User: The target is a YozE SAM-like fold protein from Sphingomonadaceae.

Target sequence: MMANVADQSTAVDEAFGTWLVKQDGRGGLIGNLATALKADRTFPRAADPEGVRKFMGDRRAGGDDWEALEDAELEWRCY

Starting antibody Fv, numbered sequentially along each chain: VH: QVQLVQSGAEVKKPGASVKVSCKAFGYTFTDYLIHWVRQAPGQGLEWVGWIDPENGDTNYAQKFQGRVTMTRDTSISTAYMELSRLRSDDTAVYYCARSTADNFMLDIWGQGTMVTVSS VL: DIQMTQSPSSVSASVGDRVTIACRASESVGYNLNWYQQRPGKAPQLLIYAVTFVESGVPSRFSGSGSGTDFTLTINSLQPEDFATYYCQQSKSGRLTFGGGTKLEIK

Computed backbone of the complex, before any changes:
Amino acid sequence: MMANVADQSTAVDEAFGTWLVKQDGRGGLIGNLATALKADRTFPRAADPEGVRKFMGDRRAGGDDWEALEDAELEWRCY
Amino acid sequence: QVQLVQSGAEVKKPGASVKVSCKAFGYTFTDYLIHWVRQAPGQGLEWVGWIDPENGDTNYAQKFQGRVTMTRDTSISTAYMELSRLRSDDTAVYYCARSTADNFMLDIWGQGTMVTVSS
Amino acid sequence: DIQMTQSPSSVSASVGDRVTIACRASESVGYNLNWYQQRPGKAPQLLIYAVTFVESGVPSRFSGSGSGTDFTLTINSLQPEDFATYYCQQSKSGRLTFGGGTKLEIK
């Protein structure tokens, strides 16, 4: 998914999935989620937030991961 | 098919112990926690504790600490709950159920084992 | 431990009604909240997990909402088979706790 599909963001250059897996070193809930997603070779790194939500839903992600995703999307949109 | 199958009903006297078994089918037994949840007649659900079959670690509700022991035998994919020093208010259906360690949702439940404690 | 309070303890409603059941946690659980349905004489079954995600095979008339401490289960068009007791459960802590249950009677 190219950055130009982030329809509610200003000039976002990086796909959400690609940005998210780079957060693996930061700690906290976002860091934990990023670490898990980075380790999963099937994770769609080019995905927008909806694509990541679908991936996580298909894997029955827990409440901490959903909280992390909500916060991560907010950060990515302001990046 | 993924399922948990429990041992049959038990009738016990006060002061005795009971050991209920829960055998797992259709999945890798050591990948999931096994929880025990009880329900007294006409009452709600009460969590008793869990065991991690991979390493034998347990976590018990404070109410049952000192009276409950959870064990497993990985060679037969079976978890056990033993409750000692039984009293009449331990009369309940005892369920086993599974979750992952990072997500405590109970997605598969056993059929329940009725334990009756009467004098 | 995190206490879970359900209300009402019972509700009587007609087929086709919209029913809501409330669950409150004594401290924030974020999105770590599950709902179970228990039909008479049967084991509980997972209905909804992580507040809003409906388990496979559960009818679309069931939905969940909320976050933090206040949560709601909604049944939009009550059917006869929805006669059951419903329980919320927090999944934030490895020391699980359930709400006291809400018995739904059809009529």
């Amino acid at each position: 998914m190219m950055a130009n599909v982030a329809d509610q963001s200003t000039a976002v250059d990086e796909a959400f999935g690609t940005w998210l897996v780079k957060q693996d070193g930061r700690g906290g809930l976002i860091g934990n989620l990023a670490t898990a997603l980075k380790a999963d070779r099937t994770f769609p790194r080019a995905a927008d937030p909806e694509g990541v939500r679908k991936f996580m839903g298909d894997r029955r992600a827990g409440g901490d991961d959903w909280e992390a995703l909500e916060d991560a999307e907010l950060e990515w949109r302001c990046y | 098919q993924v399922q948990l199958v429990q041992s049959g009903a038990e009738v016990k006297k006060p002061g005795a112990s009971v050991k209920v078994s829960c055998k797992a089918f259709g999945y890798t037994f050591t990948d999931y926690l096994i929880h025990w949840v009880r329900q007294a007649p006409g009452q709600g659900l009460e969590w008793v504790g869990w065991i991690d079959p991979e390493n034998g670690d347990t976590n018990y509700a404070q109410k049952f600490q000192g009276r409950v022991t959870m064990t497993r035998d990985t060679s037969i994919s079976t978890a056990y709950m033993e409750l000692s020093r039984l009293r009449s208010d331990d009369t309940a259906v005892y369920y086993c159920a599974r979750s992952t360690a990072d997500n405590f949702m109970l997605d598969i439940w056993g059929q329940g084992t009725m334990v009756t404690v009467s004098s | 431990d995190i206490q879970m309070t359900q209300s009402p303890s019972s509700v009587s409603a007609s087929v086709g009604d919209r029913v809501t059941i409330a669950c409150r946690a004594s401290e924030s659980v974020g999105y770590n909240l599950n709902w179970y349905q228990q039909r008479p004489g049967k084991a509980p079954q997972l209905l909804i997990y992580a507040v809003t995600f409906v388990e496979s095979g559960v009818p679309s008339r069931f939905s969940g909402s909320g976050s933090g401490t206040d949560f709601t289960l909604t049944i939009n068009s009550l059917q006869p088979e929805d006669f059951a007791t419903y329980y919320c459960q927090q999944s934030k802590s490895g020391r699980l706790t359930f709400g006291g249950g809400t018995k739904l009677e059809i009529k």

All structures and binding changes discussed here are computed predictions, not experimental observations.

What happens with glycine in place of heavy-chain Asn103 and aspartate in place of heavy-chain Met105? The asparagine hydrogen-bonds to the backbone of target Arg60, and the methionine rests against that residue.

Expert: This variant ranks far worse than the starting design, which remains the running best. No reliable binding pose emerges, so lost support around target Arg60 is only a possible cause.

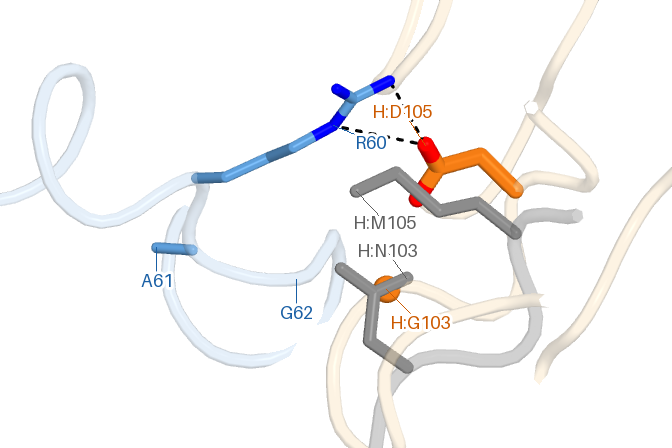
Heavy-chain Gly103 and Asp105 near target Arg60, Ala61 and Gly62, with old side chains gray, new ones orange and target residues blue. The close-ups each come from a single predicted structure, whose polar contacts are dashed; some don't hold up in repeat predictions, and the text doesn't count them.

User: How about valine in place of light-chain Tyr49 and methionine in place of light-chain Ala50? The framework tyrosine lies against target Arg60, while the alanine grazes target Ala61, Gly63 and Trp66.

Expert: The pair is predicted to diminish binding greatly, and the antibody's placement becomes uncertain. Valine may be too short to reach the arginine, or methionine too large for the alanine's space.

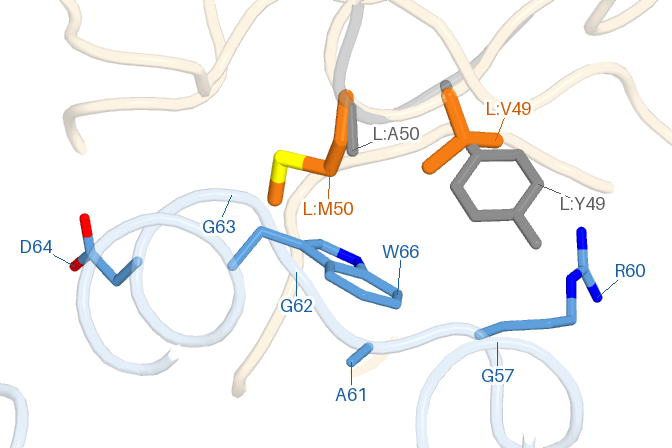
Light-chain Val49 and Met50, overlaid on the earlier pose near target Arg60, Ala61, Gly63 and Trp66.

User: And glycine in place of heavy-chain Asn103 with glutamate in place of heavy-chain Met105, the same two neighbors of target Arg60?

Expert: It ranks worse than the starting design, with no dependable pose. The drop is smaller than with aspartate at heavy-chain 105, perhaps because glutamate comes closer to methionine's length.

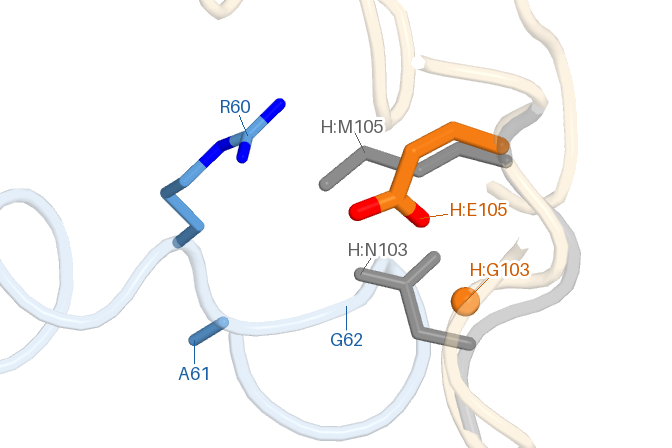
Heavy-chain Gly103 and Glu105, overlaid on the earlier pose near target Arg60, Ala61 and Gly62.

User: What about leucine in place of heavy-chain Asn103, which bonds to the backbone of target Arg60, and arginine in place of light-chain Gly30, which brushes target Glu67?

Expert: Together they rank far worse, and the new contacts cannot be established. Leucine's side chain cannot form asparagine's hydrogen bond, which may matter, but the two effects are not separated.

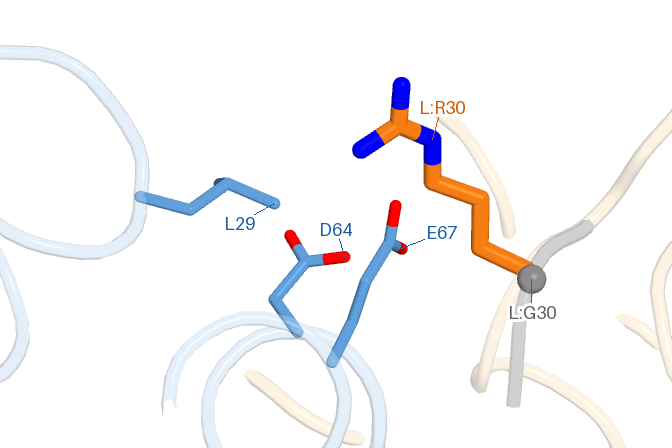
Light-chain Arg30, overlaid on the earlier pose near target Leu29, Asp64 and Glu67.

User: Consider methionine in place of light-chain Asn32 and tryptophan in place of light-chain Phe53. The asparagine hydrogen-bonds to the target backbone at Gly63 and Asp64, and to that aspartate's side chain. The phenylalanine leans on target Trp66.

Expert: These changes are predicted to diminish binding sharply. The complex has no trustworthy arrangement. Methionine probably forfeits the hydrogen bonds, and the larger ring may add crowding.

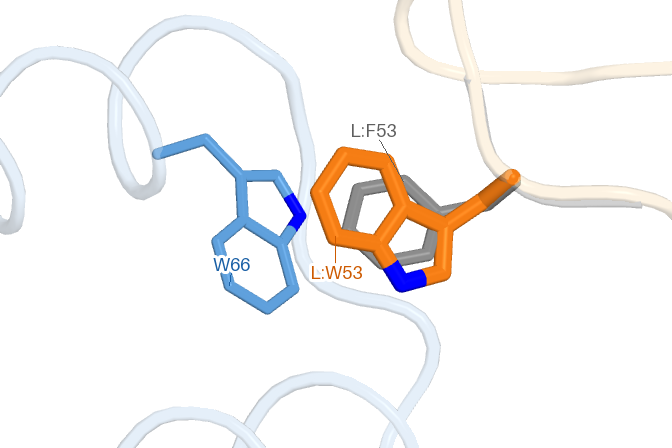
Light-chain Trp53, overlaid on the earlier pose beside target Trp66.

User: What of tyrosine in place of light-chain Asn32, the partner of target Gly63 and Asp64, with glutamine in place of light-chain Glu55, which forms a salt bridge with target Arg60?

Expert: That variant ranks far worse and has no clear docking position. A bulky ring plausibly cannot fit so near the target backbone, although removing the negative charge could contribute.

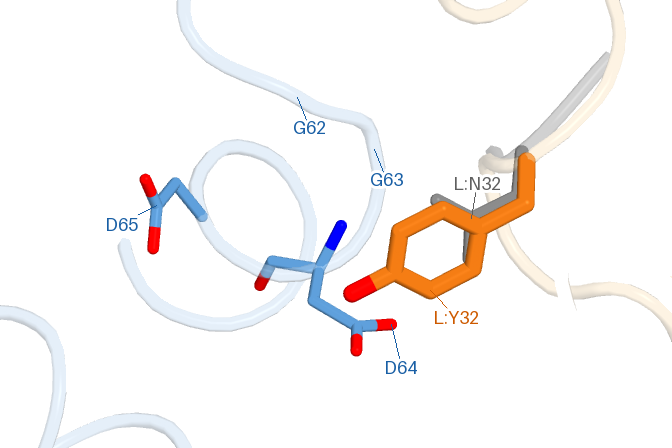
Light-chain Tyr32, overlaid on the earlier pose near target Gly62, Gly63, Asp64 and Asp65.

User: How about aspartate in place of heavy-chain Phe104, which has no lasting target contact, and arginine in place of light-chain Gly30, which only grazes target Glu67?

Expert: This pair is predicted to boost binding greatly and becomes the running best. Light-chain Arg30 lies against target Glu67 and forms salt bridges with target Glu67, Glu70 and Asp71. Light-chain Lys92 also gains a salt bridge to target Glu67, while heavy-chain Asp104 makes no stable contact.

A long, positive side chain meeting an acidic helix is the likely explanation. However, the same arginine fares badly alongside heavy-chain Leu103, so its partners matter and it cannot take sole credit.

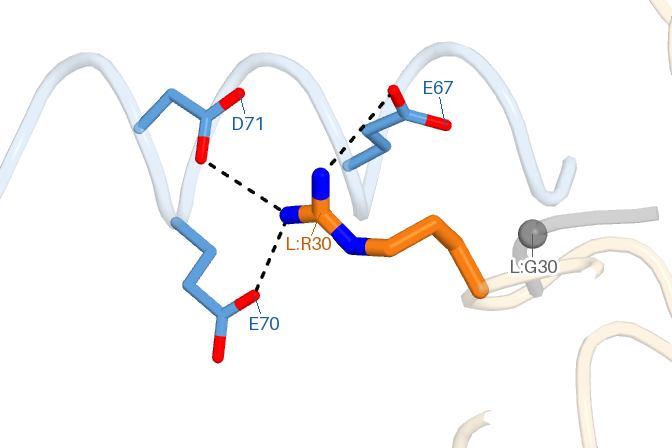
Light-chain Arg30 with target Glu67, Glu70 and Asp71.

User: From there, what about serine in place of heavy-chain Ala101 and valine in place of light-chain Leu96? Neither original residue consistently touches the target.

Expert: The ranking is about the same, so neither change is kept. Both new residues also lack stable contacts. Elsewhere, heavy-chain Asp102 comes near target Asp65, bringing like charges together without an evident net cost.

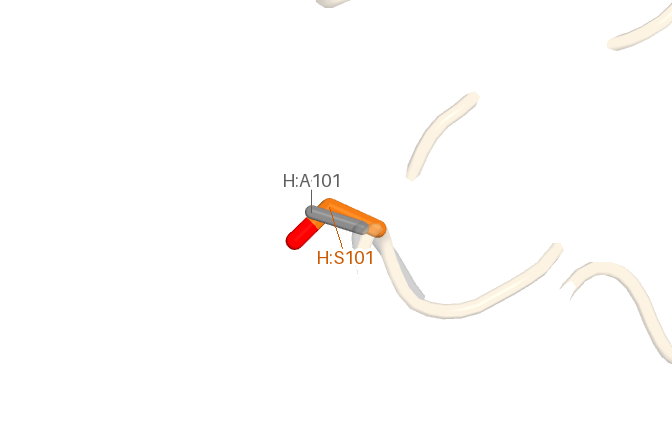
Heavy-chain Ser101, with no target residue close enough to draw.

User: Take glutamate in place of light-chain Tyr49 and tryptophan in place of light-chain Glu55. Both originals meet target Arg60, one by packing and one through a salt bridge.

Expert: It ranks far worse than the running best, and no convincing pose results. The new acid apparently cannot compensate for disturbing both contacts, suggesting that their placement around the arginine matters.

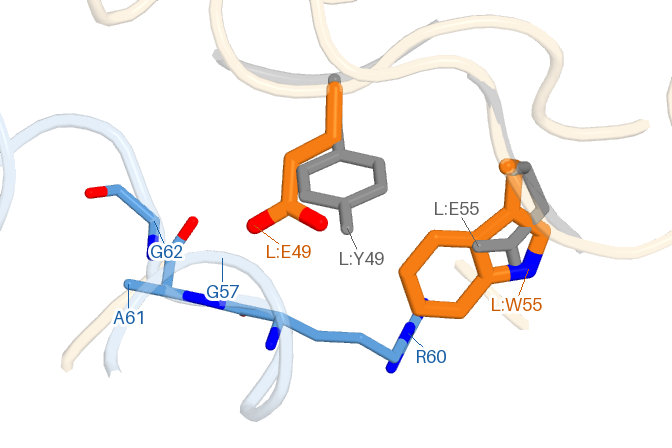
Light-chain Glu49 and Trp55, overlaid on the earlier pose near target Gly57, Arg60, Ala61 and Gly62.

User: What about glutamate in place of heavy-chain Asp107 and glutamine in place of light-chain Glu55? Each original forms a salt bridge with target Arg60.

Expert: Predicted binding is essentially unchanged, and the running best stays. Heavy-chain Glu107 keeps its salt bridge, while light-chain Gln55 hydrogen-bonds to the arginine. One acid and one polar partner seem sufficient here.

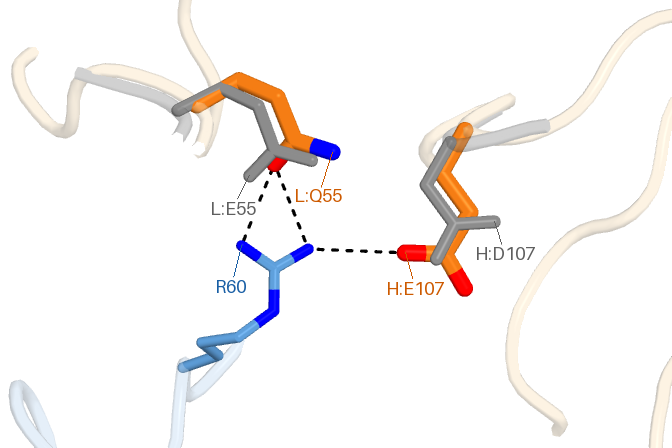
Heavy-chain Glu107 and light-chain Gln55 with target Arg60.

User: And phenylalanine in place of light-chain Asn32 with tryptophan in place of light-chain Tyr49? The asparagine now sits against target Gly63 and hydrogen-bonds to target Asp64, while the tyrosine supports target Arg60.

Expert: The combination is predicted to diminish binding severely, leaving the pose unresolved. Phenylalanine cannot supply those hydrogen bonds, and either enlarged side chain could crowd the target.

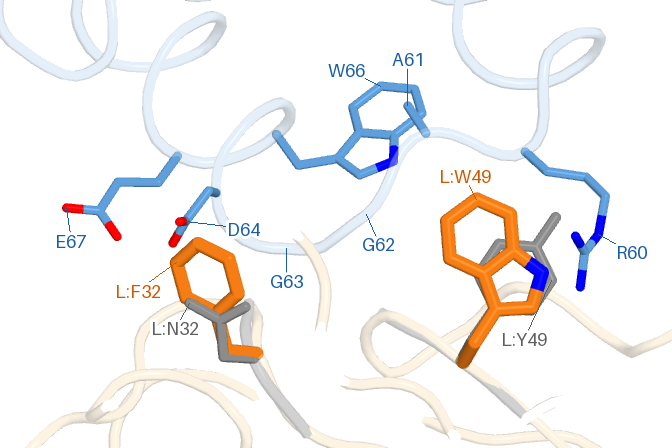
Light-chain Phe32 and Trp49, overlaid on the earlier pose near target Arg60, Gly63, Asp64 and Trp66.

User: How does glutamine in place of light-chain Asn32 fare with histidine in place of light-chain Lys92? The asparagine holds target Gly63 and Asp64, and the lysine pairs with target Glu67.

Expert: This ranks far worse, with no reliable contacts to inspect. Glutamine keeps the amide, but its extra carbon may misplace it. Histidine, being mostly neutral, probably also gives up the salt bridge.

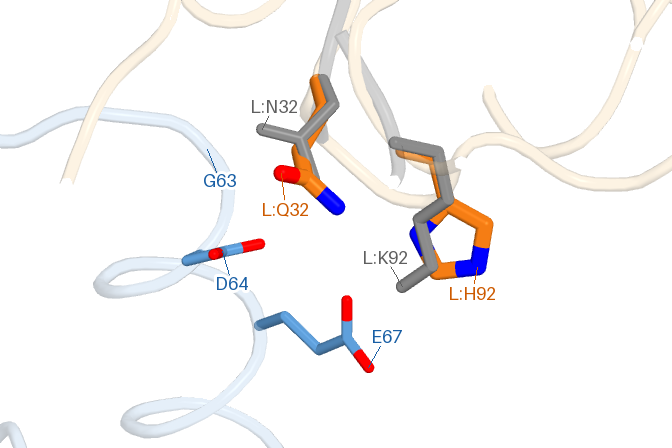
Light-chain Gln32 and His92, overlaid on the earlier pose near target Gly63, Asp64 and Glu67.

User: What about glycine in place of heavy-chain Asn103, which now rests on target Gly62, and lysine in place of light-chain Val51, which has no regular target contact?

Expert: The variant ranks better, and both changes join the running best. Neither new residue steadily touches the target, but heavy-chain Asp104 gains a hydrogen bond to the backbone of target Gly63.

Glycine may let the loop adjust, and lysine may suit the acidic surface from a distance. The earlier glycine variants lack heavy-chain Asp104 and also replace heavy-chain Met105, which could explain the contrast.

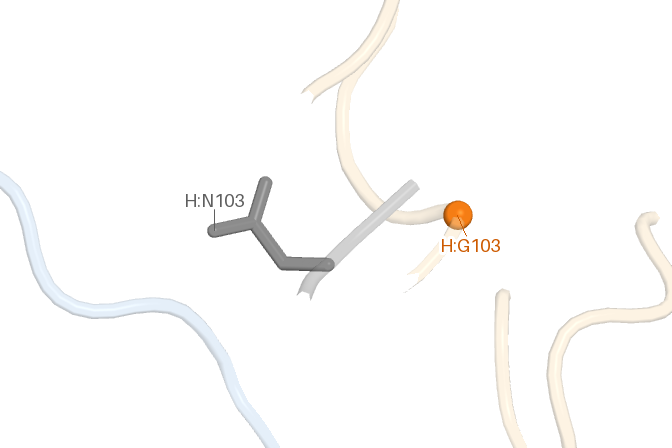
Heavy-chain Gly103, with the old binder overlaid on the new pose and no target residue close enough to draw.

User: Consider asparagine in place of light-chain Ser93 and valine in place of light-chain Leu96. Neither original has a persistent contact with the target.

Expert: These changes are predicted to boost binding, and both are carried forward. Neither gains a stable contact, so the interface does not explain the result. The valine also appears in an earlier neutral pair, which hints at the asparagine without isolating it.

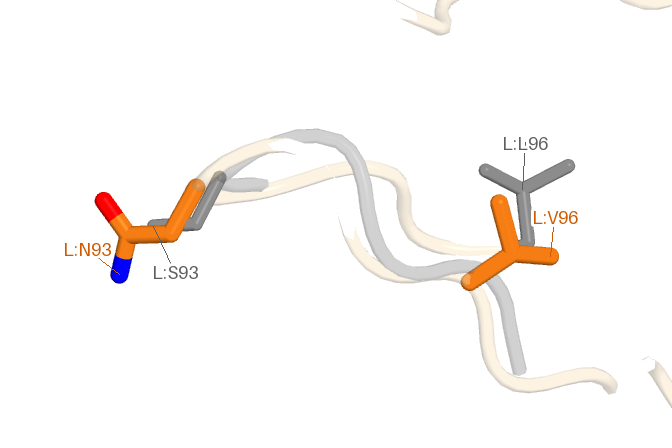
Light-chain Asn93 and Val96, with no target residue near enough to show.

User: What happens with tyrosine in place of both light-chain Arg30 and light-chain Phe53? The arginine bridges to target Glu67, Glu70 and Asp71, and the phenylalanine contacts target Trp66.

Expert: Against the new running best, it ranks far worse and cannot be placed with confidence. Losing the positive charge facing the acidic helix is a likely cause, though the added hydroxyl at light-chain 53 may contribute.

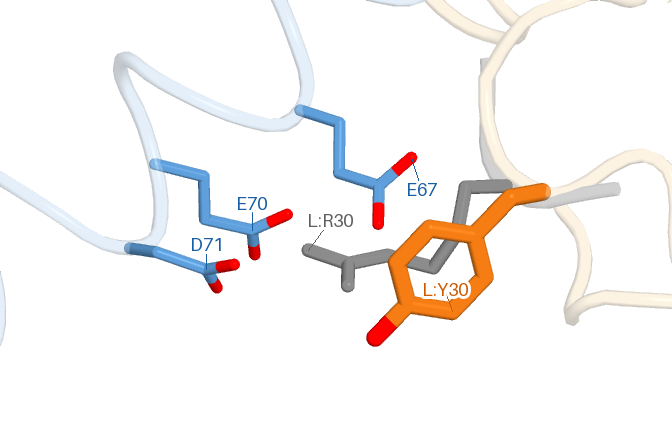
Light-chain Tyr30 with target Glu67, Glu70 and Asp71.

User: How about asparagine in place of heavy-chain Met105 and proline in place of light-chain Asn32? The methionine now skims target Arg60, Ala61 and Gly62, while the light-chain asparagine still engages target Gly63 and Asp64.

Expert: Predicted binding diminishes greatly, and the bound arrangement is uncertain. Proline removes the hydrogen-bonding side chain and may distort its loop. The heavy-chain change's share is unknown.

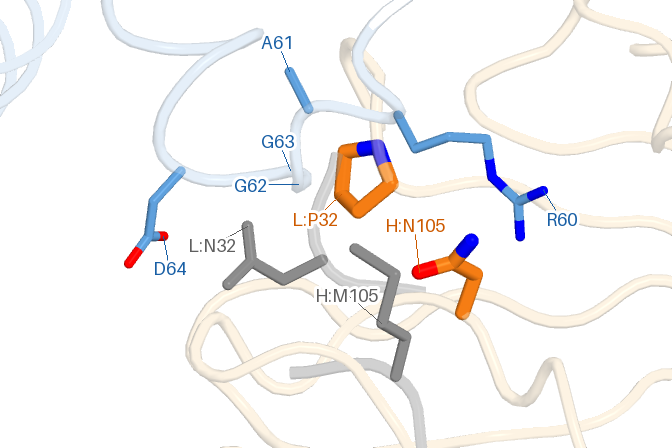
Light-chain Pro32 and heavy-chain Asn105 with target Arg60 through Asp64.

User: And phenylalanine in place of light-chain Tyr31 with aspartate in place of light-chain Tyr49? The first tyrosine covers target Gly63, Trp66, Glu67 and Glu70, hydrogen-bonding to the last. The second lies against target Arg60.

Expert: The pair ranks far worse. The pose shifts, with light-chain Phe31 keeping the packing but losing the hydrogen bond, and light-chain Asp49 holding no stable contact. Light-chain Lys51 replaces light-chain Phe53 against target Trp66, heavy-chain Asp104 meets target Gly62, and heavy-chain Asp102 approaches the like-charged target Asp65. Either lost tyrosine interaction could underlie this rearrangement.

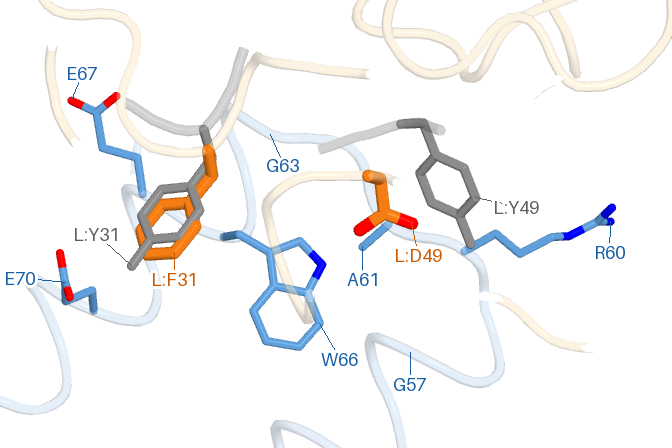
Light-chain Phe31 and Asp49 with target residues including Arg60, Gly63, Trp66, Glu67 and Glu70.

User: What about lysine in place of light-chain Arg30 and serine in place of light-chain Glu55? The arginine forms salt bridges with target Glu67, Glu70 and Asp71, and the glutamate with target Arg60.

Expert: This is predicted to diminish binding, so the running best stands. Light-chain Lys30 still rests on target Glu67 but makes no salt bridges, and light-chain Ser55 scarcely reaches target Arg60. Arginine's broad charged tip seems better at spanning several acids, although either loss could explain the drop.

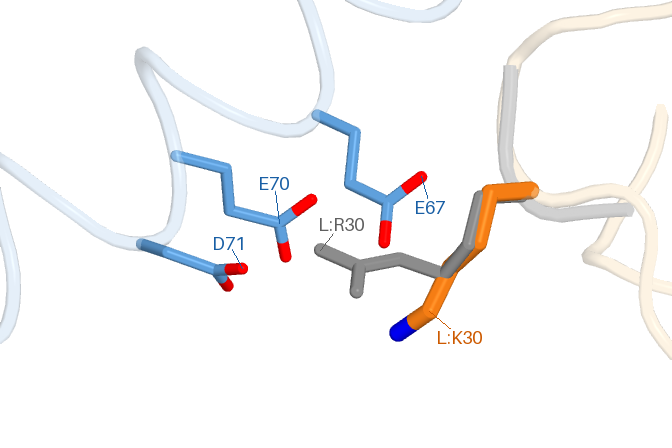
Light-chain Lys30 with target Glu67, Glu70 and Asp71.

User: Which design is best overall, and what does this target want from a binder?

Expert: The best carries heavy-chain Gly103 and Asp104 with light-chain Arg30, Lys51, Asn93 and Val96. It ranks far better than the start, and its interface is predicted with confidence.

Final sequence: VH: QVQLVQSGAEVKKPGASVKVSCKAFGYTFTDYLIHWVRQAPGQGLEWVGWIDPENGDTNYAQKFQGRVTMTRDTSISTAYMELSRLRSDDTAVYYCARSTADGDMLDIWGQGTMVTVSS VL: DIQMTQSPSSVSASVGDRVTIACRASESVRYNLNWYQQRPGKAPQLLIYAKTFVESGVPSRFSGSGSGTDFTLTINSLQPEDFATYYCQQSKNGRVTFGGGTKLEIK

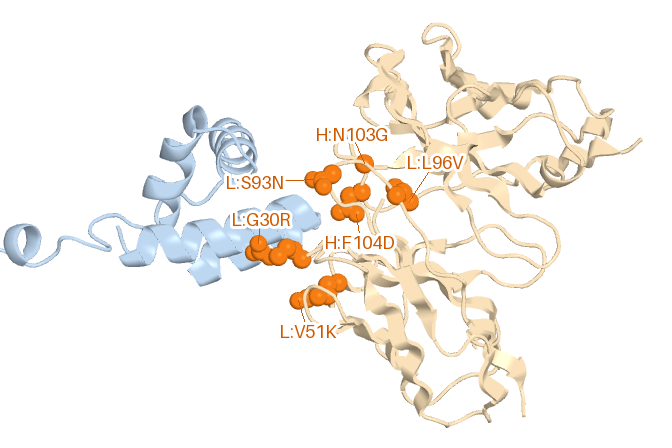
The whole final complex, with the target pale blue, the binder pale orange and side chains that differ from the start as orange spheres.

The predictions favor an interface carried mainly by the light chain. Facing target Glu67, Glu70 and Asp71, they favor arginine at light-chain 30, supported by lysine at light-chain 92. Light-chain Tyr31 and Phe53 supply aromatic packing on target Trp66, and the tyrosine also bonds to target Glu70.

At target Gly63 and Asp64, short hydrogen-bonding side chains are favored: light-chain Asn32, and heavy-chain Asp104 beside a flexible glycine. Target Arg60 appears best served by the ring of light-chain Tyr49, an acid at heavy-chain 107 and glutamate at light-chain 55, where glutamine is tolerated alongside heavy-chain Glu107.

The predictions argue most against replacing light-chain Asn32 or Tyr49, since every such variant ranks far worse. They also disfavor giving up light-chain Arg30 or making heavy-chain Met105 polar. Because all changes come in pairs, these preferences for individual positions remain inferences.